Client: The target is an extracellular solute-binding protein from Saccharibacillus.

Target sequence: MKRKKMGIWMLLIASILMLAGCGKEDGVLIFMSDKASSSREGIDVIQEKLNADVPDLKAEFNYSPMFDLQKVLVEYAAGGNSIVILPEDSIKIYGKDGAHVVLDDYFDQADYPDGVFESGVLKDGDRDATLEKHLFGIPVKDMKMFQDAGYTPDGMLACVLINAPDKDAAIKVLQKLAEG

Starting nanobody: QVQLVESGGGLVQAGGSLRLSCAASGSDFIFVFMGWYRQAPGKQRELVAAITSGGSTAYADSVKGRFTISRGNAKNTVYLQMNSLSVEDTAVYYCAADTDPERVVRIIRNTPDYWGQGTQVTVSS

Consultant: The structures and binding outcomes here are all computed predictions, so experiments might show something different.

Client: Numbering each chain sequentially, what happens with leucine in place of the binder's Ser56, in CDR2?

Consultant: Predicted affinity falls, so the starting sequence remains the working design. Serine rests against the target's Lys71, while leucine also reaches Asp68 and Gln70, and binder Ile107 picks up target Leu73. These added contacts don't explain the drop.

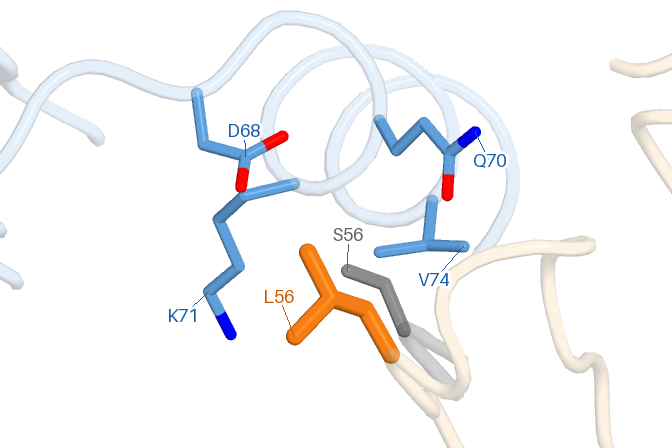
Leucine in place of Ser56, with the old side chain gray, the new one orange, and target Asp68, Gln70, Lys71 and Val74 blue. Throughout, dashed lines are the polar contacts of just the one model drawn; a bond that most other predictions lack is treated as absent in the text.

Client: What about tyrosine in place of Thr52 and histidine in place of Gly55, both in CDR2?

Consultant: This candidate scores far below the working design, with no reliable bound arrangement. Thr52 hydrogen-bonds to target Gln70, which Gly55 only grazes. Bulky rings may crowd that spot, though either mutation could be responsible.

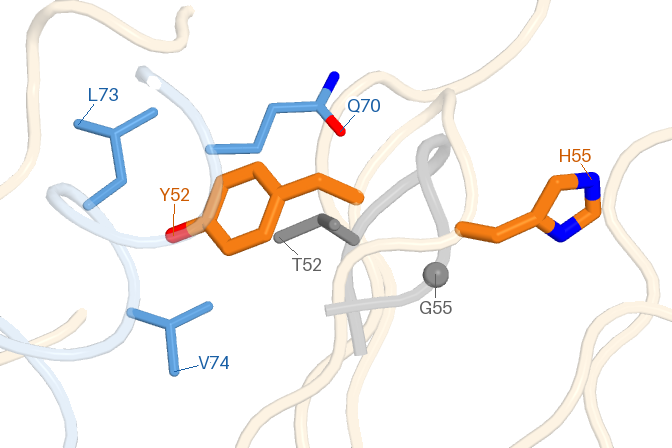
Tyrosine in place of Thr52 and histidine in place of Gly55, near target Gln70, Leu73 and Val74.

Client: And proline in place of Gly54 in CDR2, with lysine in place of Val104 in CDR3?

Consultant: It is predicted to bind far worse, and its placement is uncertain. Gly54's backbone hydrogen-bonds to target Gln70, and Val104 nestles among target Leu73, Tyr76 and Tyr94. Proline restricts the backbone and lysine brings charge to a hydrophobic patch, so either could plausibly hurt.

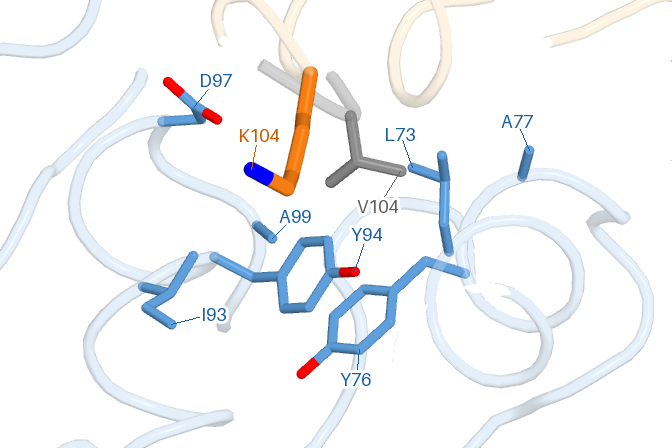
Lysine in place of Val104, near target Leu73, Tyr76 and Tyr94.

Client: How does phenylalanine in place of Ser56 fare?

Consultant: Predicted affinity rises, and this becomes the working design. Where serine meets only target Lys71, the ring lies against Asp68, Gln70 and Lys71. Leucine reaches the same residues without benefit, which suggests that a flat aromatic face suits this polar surface better than a branched chain.

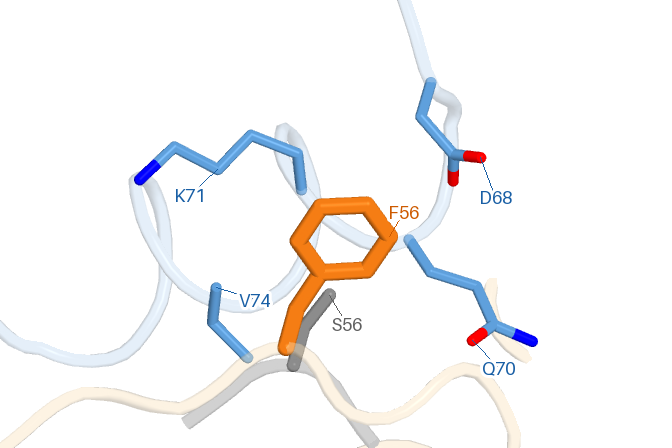
Phenylalanine in place of Ser56, near target Asp68, Gln70 and Lys71.

Client: What does valine in place of Ile107 do in CDR3?

Consultant: Predicted affinity is about unchanged, and isoleucine stays. Both touch target Ala77, so the extra carbon seems dispensable. Elsewhere, binder Phe33 gains target Leu73 and Ala77, while binder Val105 loses target Ile162.

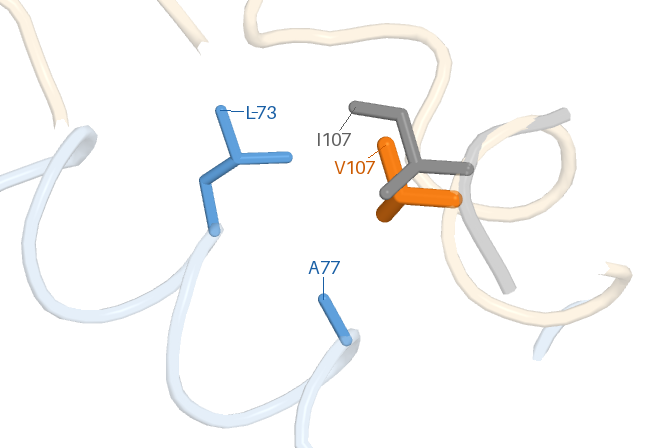
Valine in place of Ile107, near target Leu73 and Ala77.

Client: What about glutamine in place of Ser53 in CDR2, with leucine in place of Val104?

Consultant: The pair is predicted to be very damaging. Serine's hydrogen bond to target Gln70 disappears, leaving glutamine in only glancing contact. Leucine keeps valine's target partners, Leu73, Tyr76 and Tyr94. The lost bond is a plausible cause, but the larger leucine may also fit poorly.

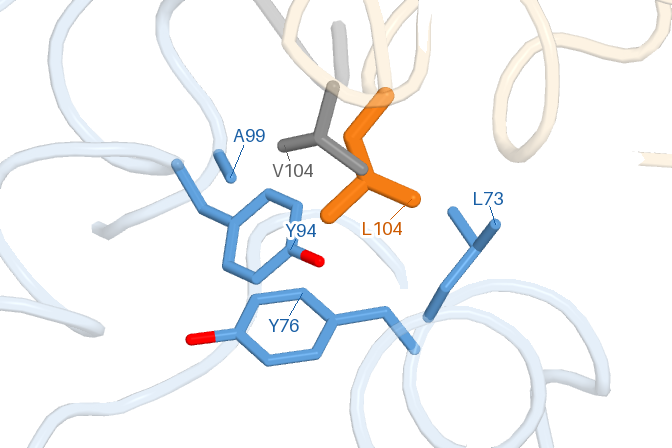
Leucine in place of Val104, near target Leu73, Tyr76 and Tyr94.

Client: And lysine in place of Val105 with tryptophan in place of Arg109, both in CDR3?

Consultant: Predicted affinity is much lower. Lysine gains a salt bridge to target Asp128 and hydrogen bonds with Asp97 and Arg127, but gives up valine's contacts with Gly98, Ala99, Leu122 and Ile162. Tryptophan keeps target Leu122 and adds Ile162, but loses arginine's hydrogen bond to the Asp126 backbone. The gains apparently fail to repay the losses.

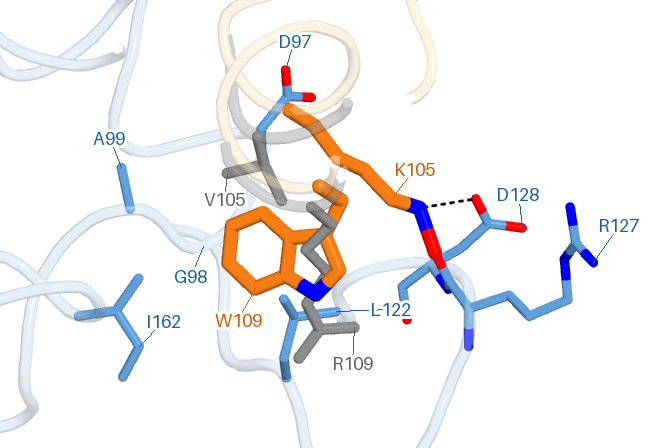
Lysine in place of Val105 and tryptophan in place of Arg109, near target Asp97, Leu122, Asp128 and Ile162.

Client: What if tyrosine goes in place of both Ile107 and Ile108 in CDR3?

Consultant: That scores below the working design. Tyr107 keeps target Ala77 and adds Leu73, while Tyr108 keeps target Tyr76 and Asn163 and adds Ala77 and Ile162. Binder Val105 loses target Gly98, hinting at a shifted loop, but the contacts offer no clear explanation.

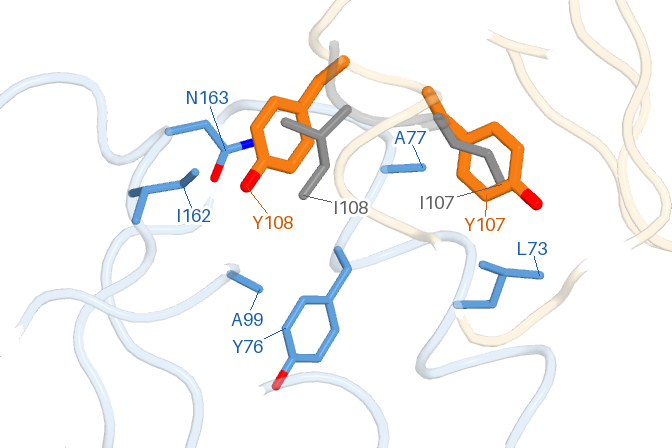
Tyrosines in place of Ile107 and Ile108, near target Leu73, Tyr76, Ala77 and Asn163.

Client: How about glycine in place of Ser53 and asparagine in place of Phe56?

Consultant: Predicted affinity falls sharply. Glycine lacks the hydroxyl that bonds to target Gln70, and asparagine keeps Gln70 and Lys71 but loses the ring's contact with Asp68. Both losses may contribute.

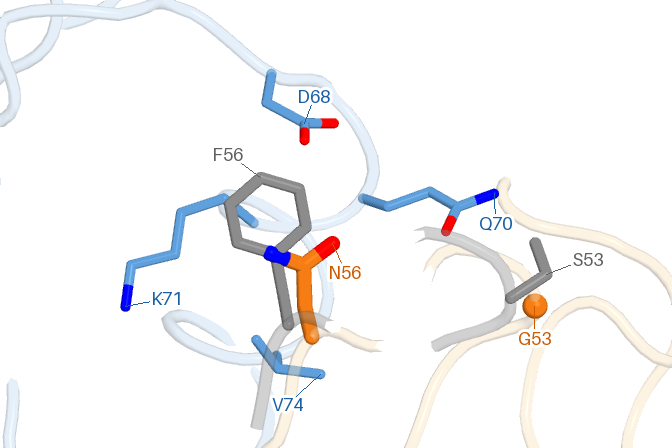
Glycine in place of Ser53 and asparagine in place of Phe56, near target Asp68, Gln70 and Lys71.

Client: And glutamine in place of Thr52, with serine in place of Phe56?

Consultant: This candidate is predicted to bind far worse, and no dependable complex emerges. Serine removes the ring lying across target Asp68, Gln70 and Lys71. Since the starting design docks with Ser56, disturbing Thr52's hydrogen bond to Gln70 probably matters too.

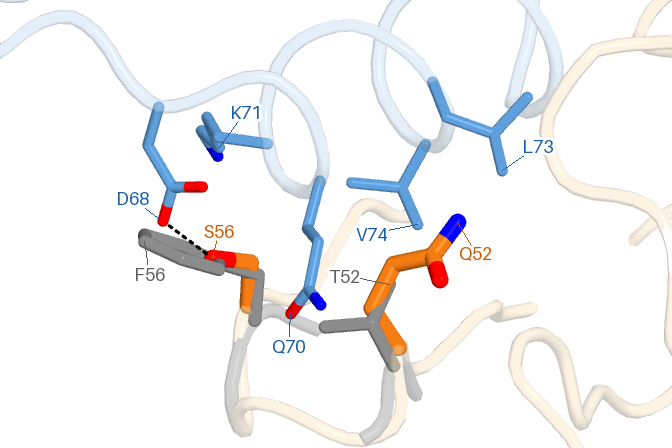
Glutamine in place of Thr52 and serine in place of Phe56, near target Asp68, Gln70 and Lys71.

Client: What does isoleucine in place of Phe56 do?

Consultant: It scores far below the working design. Isoleucine still meets target Gln70 and Lys71, but trades Asp68 for Val74. As with leucine, hydrophobicity alone seems a poor substitute for the ring's shape.

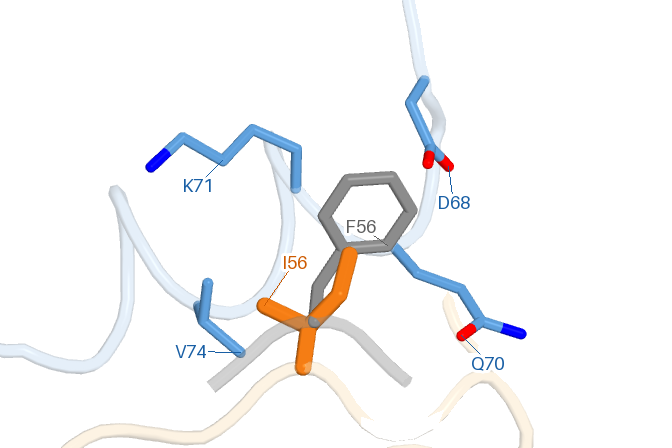
Isoleucine in place of Phe56, near target Asp68, Gln70, Lys71 and Val74.

Client: What about phenylalanine in place of Glu102, in CDR3?

Consultant: It is predicted to be tolerated, with about equal affinity, and is not carried forward. Glutamate leans on target Ile93, and phenylalanine adds Leu69 and Tyr94. Neither the charge nor the wider contact appears decisive.

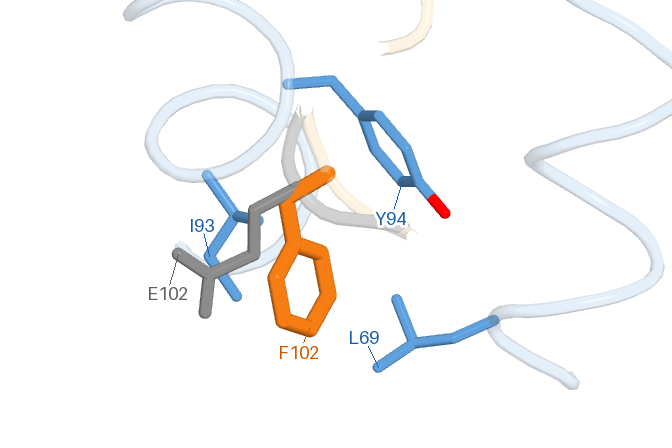
Phenylalanine in place of Glu102, near target Leu69, Ile93 and Tyr94.

Client: And asparagine in place of Phe56, with tryptophan in place of Ile107?

Consultant: Predicted affinity is far lower. Asparagine exchanges target Asp68 for Val74, and tryptophan hardly reaches target Ala77, isoleucine's partner. Binder Phe33 and Pro101 gain target Leu73, while binder Val105 loses Ile162. Removing the Phe56 ring is a likely cost, but tryptophan's share is unknown.

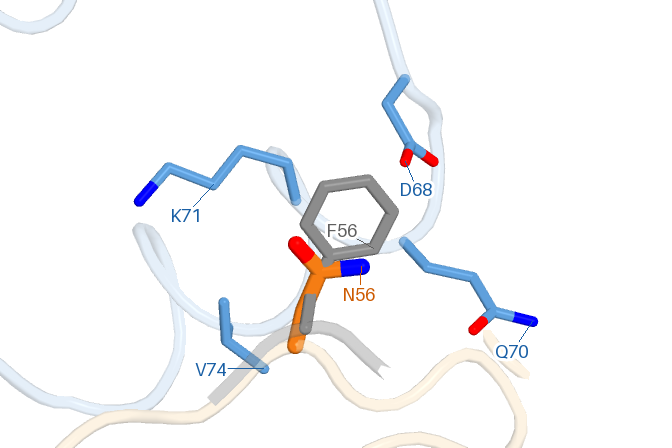
Asparagine in place of Phe56, near target Asp68, Gln70, Lys71 and Val74.

Client: How about aspartate in place of Gly54 and glycine in place of Ala58, both in CDR2?

Consultant: The pair is predicted to bind better, and both mutations enter the working design. Asp54 keeps the backbone hydrogen bond to target Gln70 and now also presses against it, while binder Ser53 gains a backbone bond to the same residue. Gly58 largely gives up alanine's contact with target Val74. A closer fit around Gln70 may outweigh both that loss and Asp54's proximity to the negative target Asp68, though neither mutation can be credited alone.

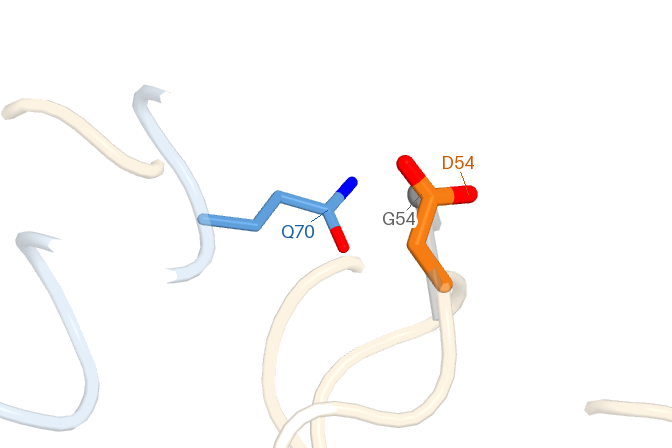
Aspartate in place of Gly54, near target Gln70.

Client: What happens with tyrosine in place of Arg106 and glycine in place of Asn110, in CDR3?

Consultant: This candidate scores above the working design and replaces it. Arg106 has no lasting target partner, whereas tyrosine lies against target Asp97. Position 110 makes no stable contact either way. Binder Arg103 loses its contact and salt bridge with Asp97, and binder Ile107 loses target Ala77. The new ring contact could help, as could glycine's backbone freedom, but their effects aren't separated.

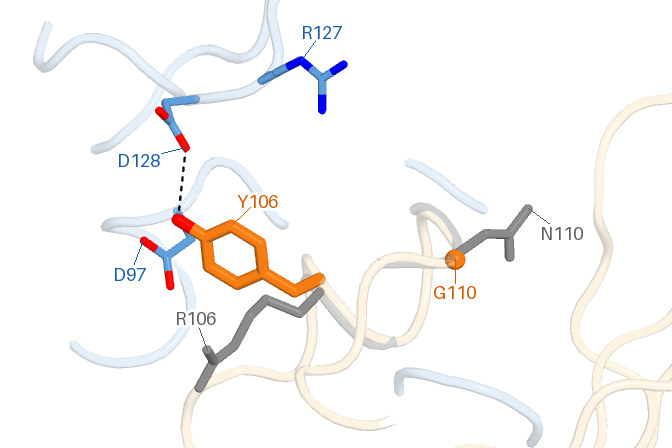
Tyrosine in place of Arg106 and glycine in place of Asn110, with target Asp97, Arg127 and Asp128.

Client: And aspartate in place of Phe56, with tyrosine in place of Val104?

Consultant: Together they are predicted to be severely damaging, leaving no trustworthy binding geometry. In the working design, Phe56 covers target Asp68, Gln70, Lys71 and Val74, and Val104 fits among target Leu73, Tyr76, Ala77 and Tyr94. Aspartate may repel Asp68, and tyrosine may be too big for valine's niche.

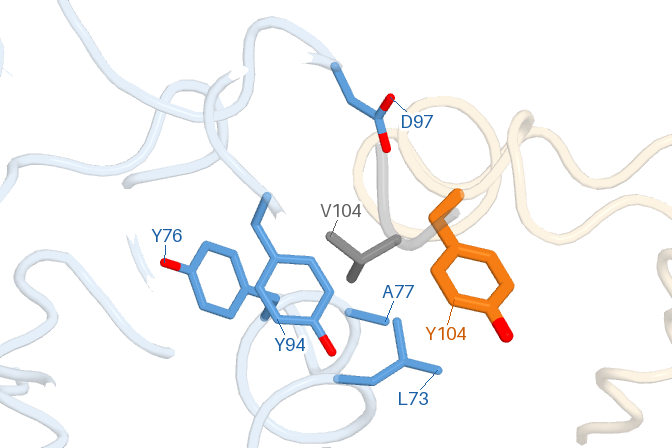
Tyrosine in place of Val104, near target Leu73, Tyr76, Ala77 and Tyr94.

Client: What about threonine in place of Ile108?

Consultant: Predicted affinity falls, so isoleucine stays. Threonine retains target Asn163 but loses Tyr76 and Ala77, probably because it is too short and polar to cover that hydrophobic surface.

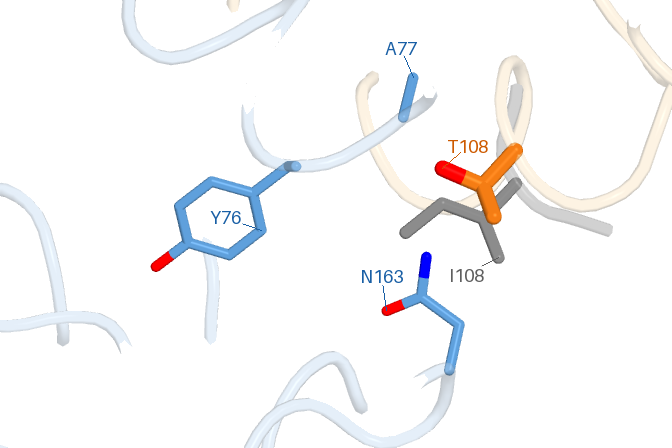
Threonine in place of Ile108, near target Tyr76, Ala77 and Asn163.

Client: Which design comes out best overall?

Consultant: It is the working design carrying Asp54, Phe56, Gly58, Tyr106 and Gly110. It is predicted to bind far better than the start, and its interface is modelled with confidence.

Final sequence: QVQLVESGGGLVQAGGSLRLSCAASGSDFIFVFMGWYRQAPGKQRELVAAITSDGFTGYADSVKGRFTISRGNAKNTVYLQMNSLSVEDTAVYYCAADTDPERVVYIIRGTPDYWGQGTQVTVSS

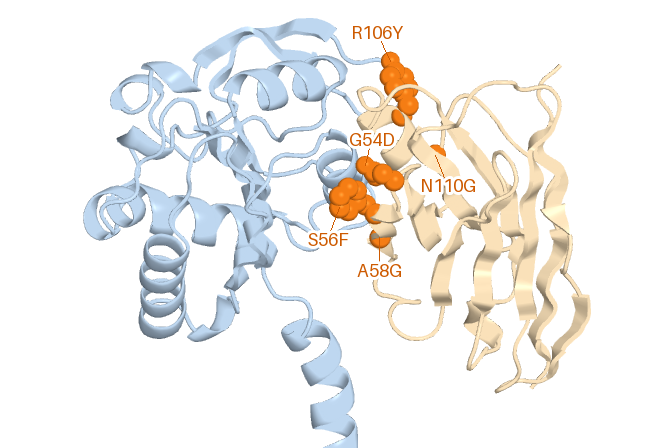
The whole final complex, with the target pale blue, the binder pale orange and side chains that differ from the start as orange spheres.

Client: So what does this target want from a binder?

Consultant: The predictions favor a CDR2 that surrounds target Gln70, with hydrogen bonds from the small hydroxyl residues Thr52 and Ser53 and from the backbone at 54. At 56 they favor phenylalanine, the only mutation shown to raise predicted affinity by itself.

In CDR3, they favor compact hydrophobic side chains: Val104 against target Leu73, Tyr76 and Tyr94, Val105 against target Asp97 and Ala99, and Ile108 against target Tyr76 and Ala77. Binder Arg109 adds a hydrogen bond to the target's Asp126 backbone. Asp54 with Gly58, and Tyr106 with Gly110, are favored as pairs, while phenylalanine at 102 and valine at 107 are tolerated.

They disfavor leucine or isoleucine at 56 and threonine at 108. Less certainly, because those mutations come in pairs, they argue against larger residues at 52, losing serine at 53, bulk or charge at 104 and 105, and big rings at 107 through 109. Touching more of the target does not reliably raise predicted affinity, and the fit of each side chain appears to matter more.